# Fitting a minibinder to a JAB domain-containing protein

The target is a JAB domain-containing protein from Paenibacillaceae, possibly one domain of it.

Target sequence: MPSPTSYTAVITSEAIQKLKLLCHQELPREACGLIACRIDDSERVASAILPMNNTHPEPEHHFKFDPAEWVRTLFHLSQSRYSLTGFYHSHPSGPPFPSNEDLTHPLWSSSVSVKEPFSGAEGLQMLQMWIVSLADPATTEISVFTSSSNGMRRLVLTEISV

Starting design, an 89-residue minibinder: MEELEKELDKIKEKFNEKGVDQDEVLEDIRKLFEKLKEPELKNLMELVLKDWDDMTPEQKKEVLKLMLAYLKFVIKEAKEREEKEKKEQ

Backbone model:
Amino acid sequence: MPSPTSYTAVITSEAIQKLKLLCHQELPREACGLIACRIDDSERVASAILPMNNTHPEPEHHFKFDPAEWVRTLFHLSQSRYSLTGFYHSHPSGPPFPSNEDLTHPLWSSSVSVKEPFSGAEGLQMLQMWIVSLADPATTEISVFTSSSNGMRRLVLTEISV
Amino acid sequence: MEELEKELDKIKEKFNEKGVDQDEVLEDIRKLFEKLKEPELKNLMELVLKDWDDMTPEQKKEVLKLMLAYLKFVIKEAKEREEKEKKEQ
């Protein structure tokens, strides 16, 4: 069965609300952080949002992860039975599309390990880049991308209530 | 996994030496990351390497300490999986 994460990104209503709130709270700075699902969730629904400090010297237009915080956060995910699915950042005044700079980020084109249900086989999935646009104060637009052989692929974002 | 634990212990001893070469410790960690073949560790190393030359010695020390602690955790989990598989044979 093809993985649902090849063409879709699924997130819980609680997690998407938290993502929006966290990004608004950082204004006028770009927010950034990690997105994860439970390790035993075969559908890999995004259910955890882990905000991280943006250490870029010009944070209203750029984001940068602190390597020490990244290690601590990855360690925390592993201990908490969560699996990394993506990373996010916000565009305080721009659209929900990657800039040229975003496409040069070290995590762009990265992958993560996934455990296939029932077979137990280890597989790989592209790490998702989530972009949250705050350009319209009335709405918060979110787009999700992965790298592909043809450049990038925009995933269909689906919110679920569970 | 006992060999990886032994390698980690050697790296920890080197890390705790007075006047440690932090670049050498990072390289030892990178090699151990490669043996574990976890993409999350590769992602972490790429982030660290990008910023490494811009870090102060105190920042480098904190990052190395965290990476060693994380390695210990990852190796422990891999060892537990290996032992579970043996019992299920």
């Amino acid at each position: 069965m093809p993985s649902p994460t090849s063409y879709t990104a699924v997130i819980t209503s609680e997690a998407i609300q938290k993502l929006k709130l966290l990004c608004h709270q950082e204004l006028p700075r770009e927010a950034c952080g990690l997105i994860a699902c439970r390790i035993d969730d075969s559908e890999r629904v995004a259910s955890a949002i882990l905000p991280m400090n943006n250490t870029h010297p010009e944070p209203e237009h750029h984001f940068k992860f602190d390597p020490a915080e990244w290690v601590r956060t990855l360690f925390h995910l592993s201990q908490s039975r969560y699996s990394l699915t993506g990373f996010y950042h916000s565009h305080p005044s721009g659209p929900p599309f990657p800039s040229n700079e975003d496409l040069t980020h070290p995590l762009w084109s990265s992958s993560v390990s996934v455990k296939e249900p029932f077979s137990g086989a280890e597989g790989l999935q592209m790490l998702q880049m989530w972009i949250v646009s705050l350009a319209d104060p009335a709405t918060t637009e979110i787009s999700v991308f992965t790298s592909s052989s043809n450049g990038m692929r925009r995933l269909v974002l689906t919110e679920i209530s569970v | 996994m006992e060999e990886l634990e032994k390698e980690l212990d050697k790296i920890k001893e080197k890390f705790n030496e007075k006047g440690v070469d932090q670049d050498e410790v990072l390289e030892d960690i990178r090699k151990l990351f490669e043996k574990l073949k976890e993409p999350e560790l590769k992602n972490l190393m790429e982030l660290v390497l990008k910023d490494w030359d811009d870090m102060t010695p105190e920042q480098k020390k904190e990052v190395l300490k965290l990476m060693l602690a994380y390695l210990k955790f990852v190796i422990k989990e891999a060892k537990e999986r290996e032992e579970k598989e043996k019992k299920e044979q």

The binder lays helices 3 and 4 against a largely hydrophobic target helix running from Pro67 to Gln79. Helix 3 also reaches the target's Pro106 to Ser113 stretch, while binder Asp51 and Glu62 form salt bridges with target Lys64 and Arg72.

All structures and outcomes here are computed, and none has been confirmed by experiment. Each trial applies one or more swaps to the incumbent, the best binder so far.

## The rim and core of the interface

Trial 1. What does Glu46Gln do at the edge of helix 3?

Result: It ranks better and becomes the incumbent. Glutamate only grazes target Pro106 and Ser110, whereas glutamine rests against Ser110. A neutral amide may settle more easily beside these uncharged residues.

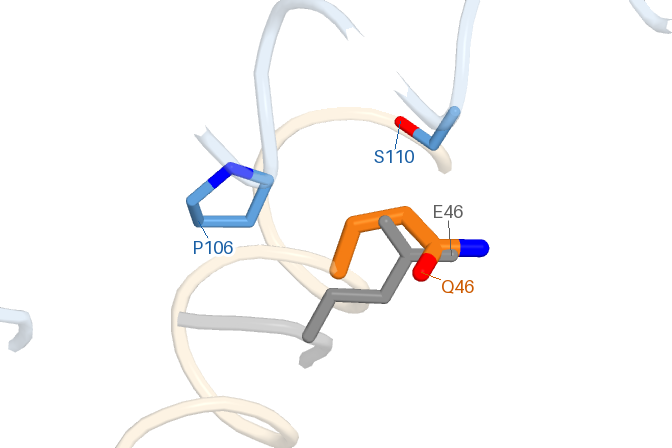
Glu46Gln near target Pro106 and Ser110, with the old side chain gray, the new one orange and target residues blue. Only one of the repeated predictions is pictured each time, with dashes for its possible hydrogen bonds; the text goes by what most predictions agree on, which may be fewer bonds.

Trial 2. How does Glu62Arg, in helix 4, fare?

Result: Predicted binding is greatly reduced, and the swap is dropped. Glutamate touches target Ala68 and pairs with Arg72. With arginine no reliable complex emerges, plausibly because repulsion replaces attraction.

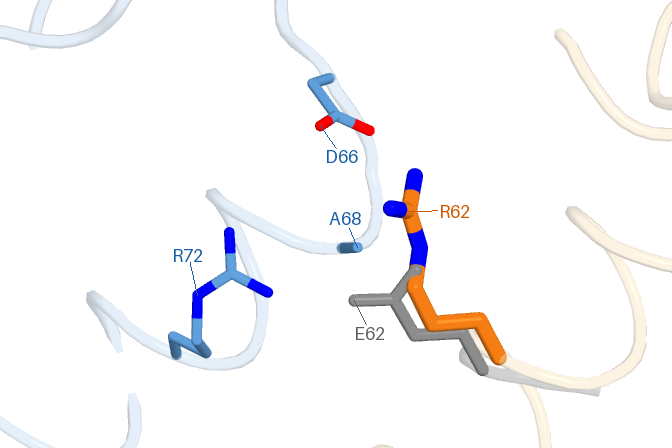
Glu62Arg with target Asp66, Ala68 and Arg72.

Trial 3. What follows from Leu47Asp in helix 3?

Result: It ranks far worse, so leucine stays. Leucine lies against target Phe65 and Trp70, while the variant cannot be placed with confidence. Burying a charge among aromatic rings is probably costly.

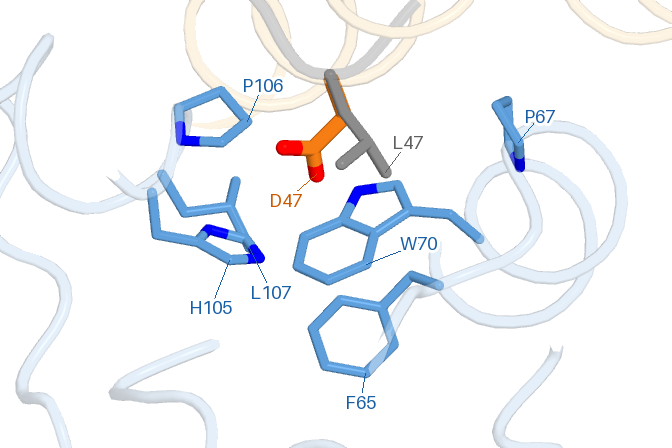
Leu47Asp laid onto the earlier pose, near target Phe65, Trp70 and Leu107.

Trial 4. What happens with Tyr70Leu in helix 4?

Result: The swap is predicted to be very damaging and is discarded. Tyrosine contacts target Leu74 and Phe75 and hydrogen-bonds to Ser78. Leucine keeps the hydrophobic neighbors and adds Val71 but loses Ser78. Either the ring or its hydroxyl could be what is missed.

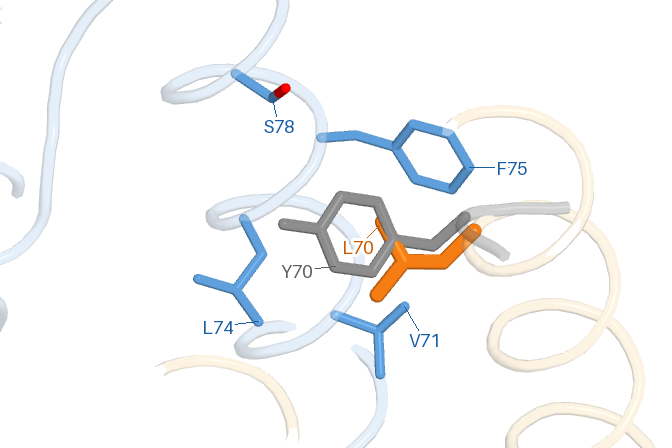
Tyr70Leu with target Val71, Leu74, Phe75 and Ser78.

Trial 5. How do Asp51Tyr, in helix 3, and Met55Leu, in the following loop, perform together?

Result: The pair ranks far worse and is set aside. Both original residues touch target Pro67, and the variant has no dependable placement. Losing the aspartate's salt bridge to target Lys64 is a plausible cause, but neither swap is tested alone.

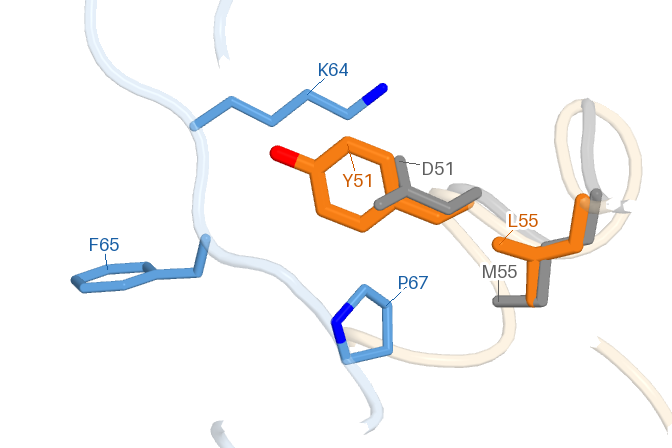
Asp51Tyr and Met55Leu laid onto the earlier pose, near target Lys64, Phe65 and Pro67.

Trial 6. What comes of combining Leu44Phe and Leu47Phe in helix 3?

Result: Predicted binding falls sharply, and both leucines stay. Between them they cover target Phe65, Trp70, Val71 and Leu74. The variant finds no convincing fit, perhaps because one or both rings crowd this surface.

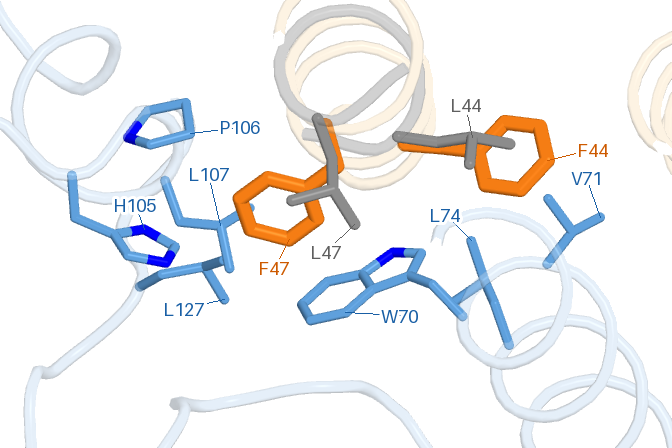
Leu44Phe and Leu47Phe laid onto the earlier pose, near target Trp70, Val71, Leu74 and Leu107.

Trial 7. Where does Glu62Gly rank?

Result: It ranks far worse and is dropped. Glycine can supply neither the contact with target Ala68 nor the bridge to Arg72, and the binder's placement becomes uncertain. Simply losing glutamate appears costly, though glycine may also loosen the helix.

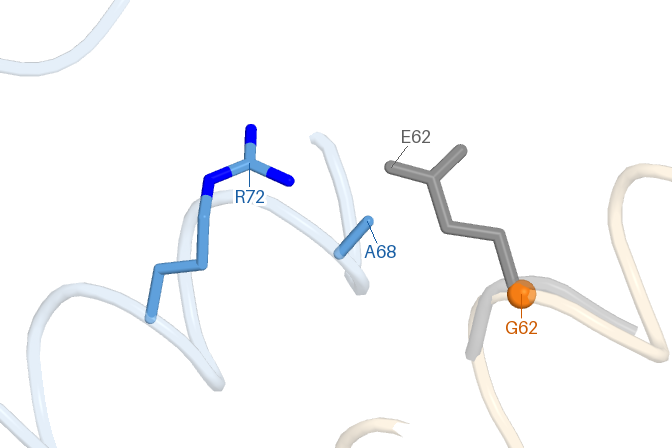
Glu62Gly with target Ala68 and Arg72.

## Facing the target's Trp70, Phe75 and Arg72

Trial 8. What is the effect of Asn43Ile in helix 3?

Result: The swap is predicted to be advantageous and joins Gln46 in the incumbent. Asparagine now touches only target Leu127, while isoleucine also reaches Trp70 and Leu84. A branched, nonpolar side chain seems to suit this hydrophobic pocket.

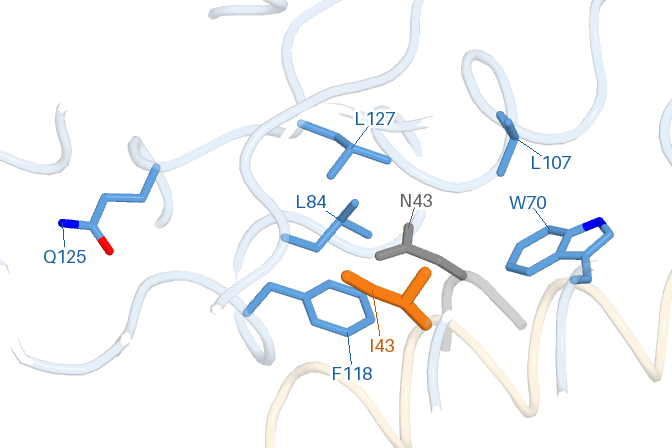
Asn43Ile with target Trp70, Leu84 and Leu127.

Trial 9. How does Tyr70Phe compare?

Result: It ranks better and is carried forward. Both rings contact target Leu74, Phe75 and Ser78, and in this incumbent tyrosine no longer makes its hydrogen bond. Taken with the leucine trial, this suggests that the ring matters and the hydroxyl is dispensable.

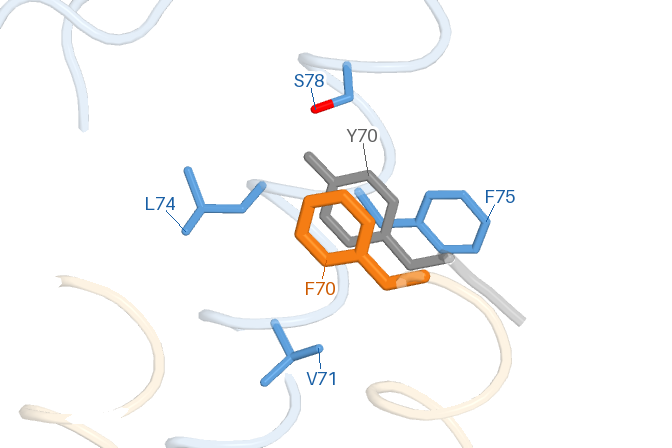
Tyr70Phe with target Leu74, Phe75 and Ser78.

Trial 10. What does Glu62Lys do?

Result: Predicted binding is reduced, so glutamate remains. Lysine still touches target Ala68 but puts a positive charge near Arg72, and binder Ile43 loses contact with target Trp70. Every replacement tried here removes the salt bridge, the likely common cause.

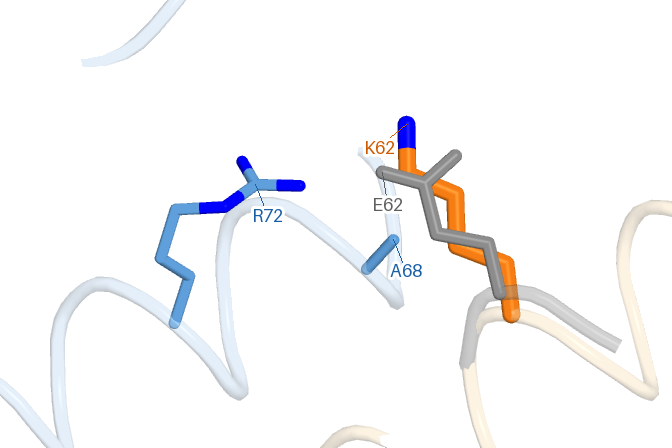
Glu62Lys with target Ala68 and Arg72.

Trial 11. What about Leu66Glu in helix 4?

Result: It is predicted to be tolerated, ranking about level, and the incumbent stands. Glutamate keeps leucine's contacts with target Val71 and Arg72, gives up Ala68 and forms a salt bridge with Arg72. Helix 3 gains some contacts, while binder Gln46 leaves target Ser110. The gains and losses may cancel.

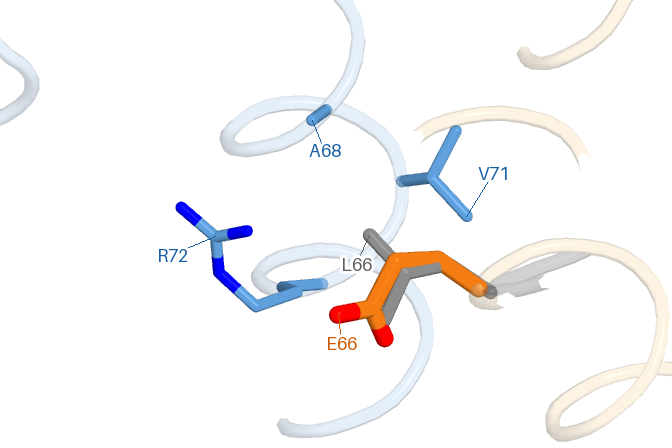
Leu66Glu with target Ala68, Val71 and Arg72.

## The hydrophobic faces of helices 3 and 4

Trial 12. How does Ile43Met fare?

Result: It ranks far worse and is discarded. Methionine keeps target Leu127 but loses Trp70. Binder Leu47 also loses target Leu107, although binder Gln46 gains a hydrogen bond to target Ser110. Shape seems to matter as well as hydrophobicity.

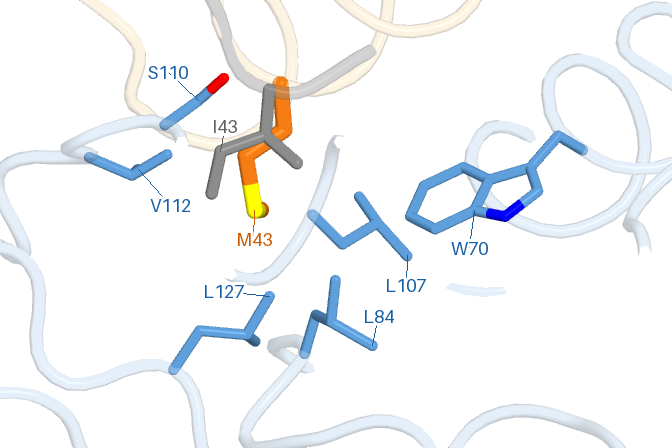
Ile43Met with target Trp70, Leu107, Ser110 and Leu127.

Trial 13. What follows from Ile43Gly?

Result: Predicted binding is much reduced, and isoleucine stays. Glycine merely brushes target Trp70 and Leu107 and loses Leu127, presumably leaving the pocket empty. Binder Ala69 also parts from target Phe75.

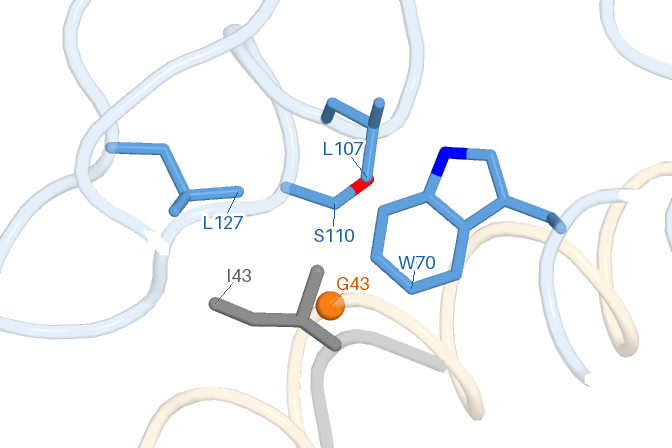
Ile43Gly with target Trp70, Leu107 and Leu127.

Trial 14. What do Met67Glu and Phe70Met do together in helix 4?

Result: The pair is predicted to be highly damaging and is dropped. Glu67 loses methionine's contact with target Val71 and finds no lasting partner. Met70 keeps target Leu74 and Phe75, trading Ser78 for Val71 and Phe118. The binder shifts, and its Ile43 and Leu44 lose hydrophobic contacts. The added charge, the missing ring or both could be responsible.

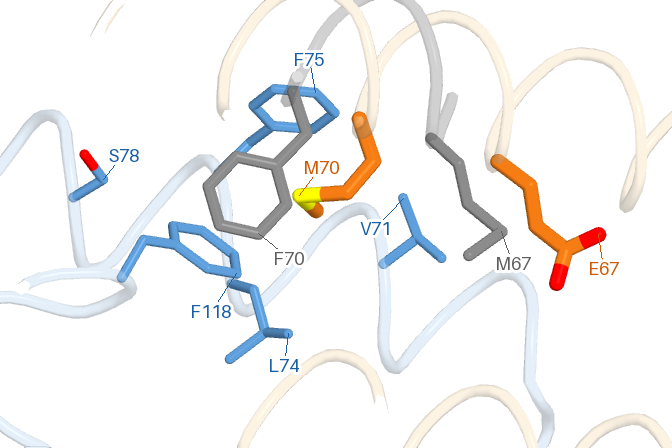
Met67Glu and Phe70Met with target Val71, Leu74, Phe75 and Phe118.

Trial 15. Where does Ile43Gln rank?

Result: It ranks far worse, leaving the incumbent in place. Isoleucine sits against target Trp70 and Leu127, whereas glutamine yields no trustworthy complex. A flexible, polar side chain probably fits this pocket poorly.

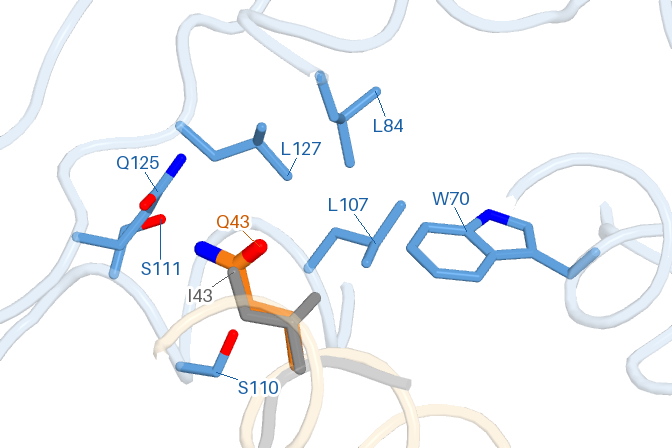
Ile43Gln with target Trp70, Leu84 and Leu127.

Trial 16. What happens when Leu44Ile accompanies Leu66Glu?

Result: Predicted binding is improved, and both swaps enter the incumbent. Ile44 adds target Trp70 to leucine's Val71 and Leu74 contacts, and Glu66 again bridges to target Arg72. The binder shifts, bringing its Glu38 against target Phe118 and into hydrogen bonds with the backbone of Ser119 and Gly120. Binder Ile43, Gln46 and Met67 give up contacts. Since Leu66Glu alone was neutral, the gain probably comes from Ile44 or from the combination.

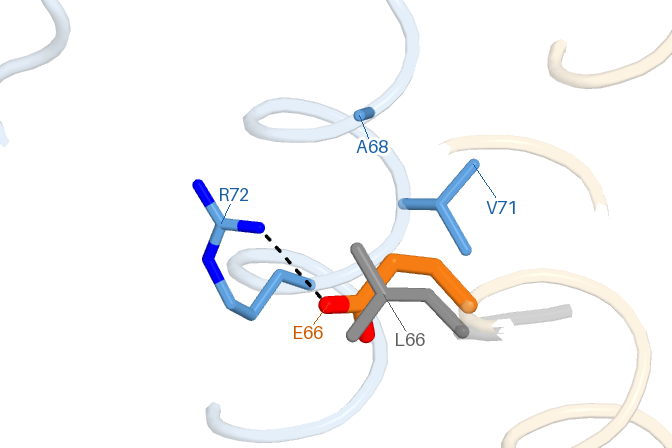
Leu66Glu with target Ala68, Val71 and Arg72.

Trial 17. What is the effect of Phe73Leu in helix 4?

Result: It ranks far worse, so phenylalanine remains. The ring spans target Phe75, Ser78 and Gln79, while leucine hardly reaches Gln79. The binder moves, and its Glu38 loses hold of the target's Phe118 to Gly120 loop. The broad ring may help fix the binder's orientation.

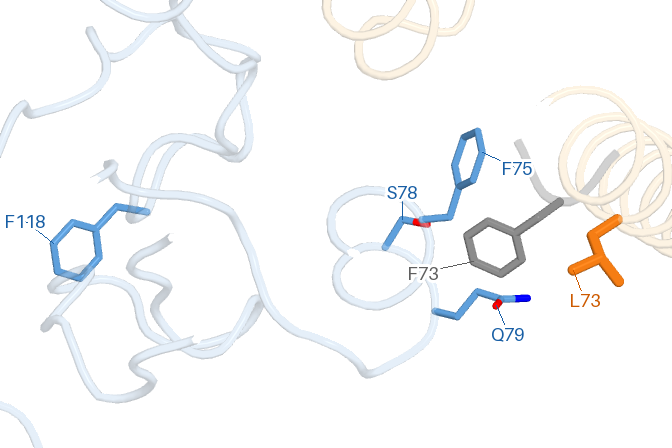
Phe73Leu with target Phe75, Ser78 and Gln79.

## What this target wants from a binder

The best design comes from trial 16 and carries Asn43Ile, Leu44Ile, Glu46Gln, Leu66Glu and Tyr70Phe. It ranks far better than the start, with a confidently predicted interface.

Final sequence: MEELEKELDKIKEKFNEKGVDQDEVLEDIRKLFEKLKEPELKIIMQLVLKDWDDMTPEQKKEVLKEMLAFLKFVIKEAKEREEKEKKEQ

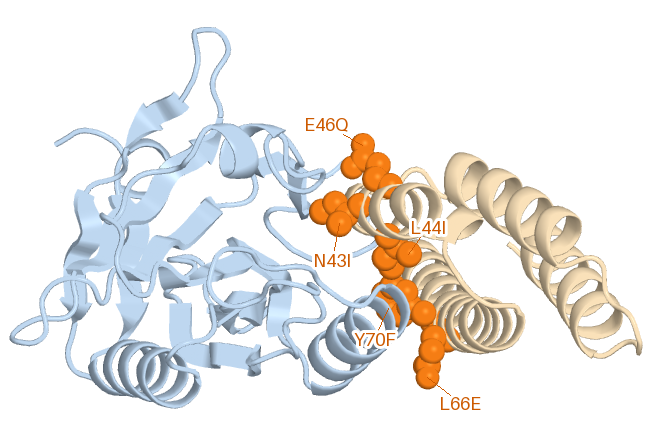
The final complex, with the target pale blue, the binder pale orange and side chains that differ from the start as orange spheres.

The predictions favor branched aliphatic side chains at binder positions 43, 44 and 47, gathered around target Trp70, and aromatic rings at binder positions 70 and 73 beside target Phe75. At the rim, they favor glutamate at binder position 62 opposite target Arg72, and glutamine over glutamate at 46. Glu66 is acceptable, though not advantageous alone. In the final model, binder Asp51 bridges to target Lys64, and binder Glu38 and Glu40 hydrogen-bond to the target's backbone, but these roles are not tested individually.

The predictions argue against positive charge or glycine at binder position 62, aspartate at 47, methionine, glutamine or glycine at 43, and leucine in place of either ring. They also disfavor phenylalanines at 44 and 47 together, Tyr51 with Leu55, and Glu67 with Met70.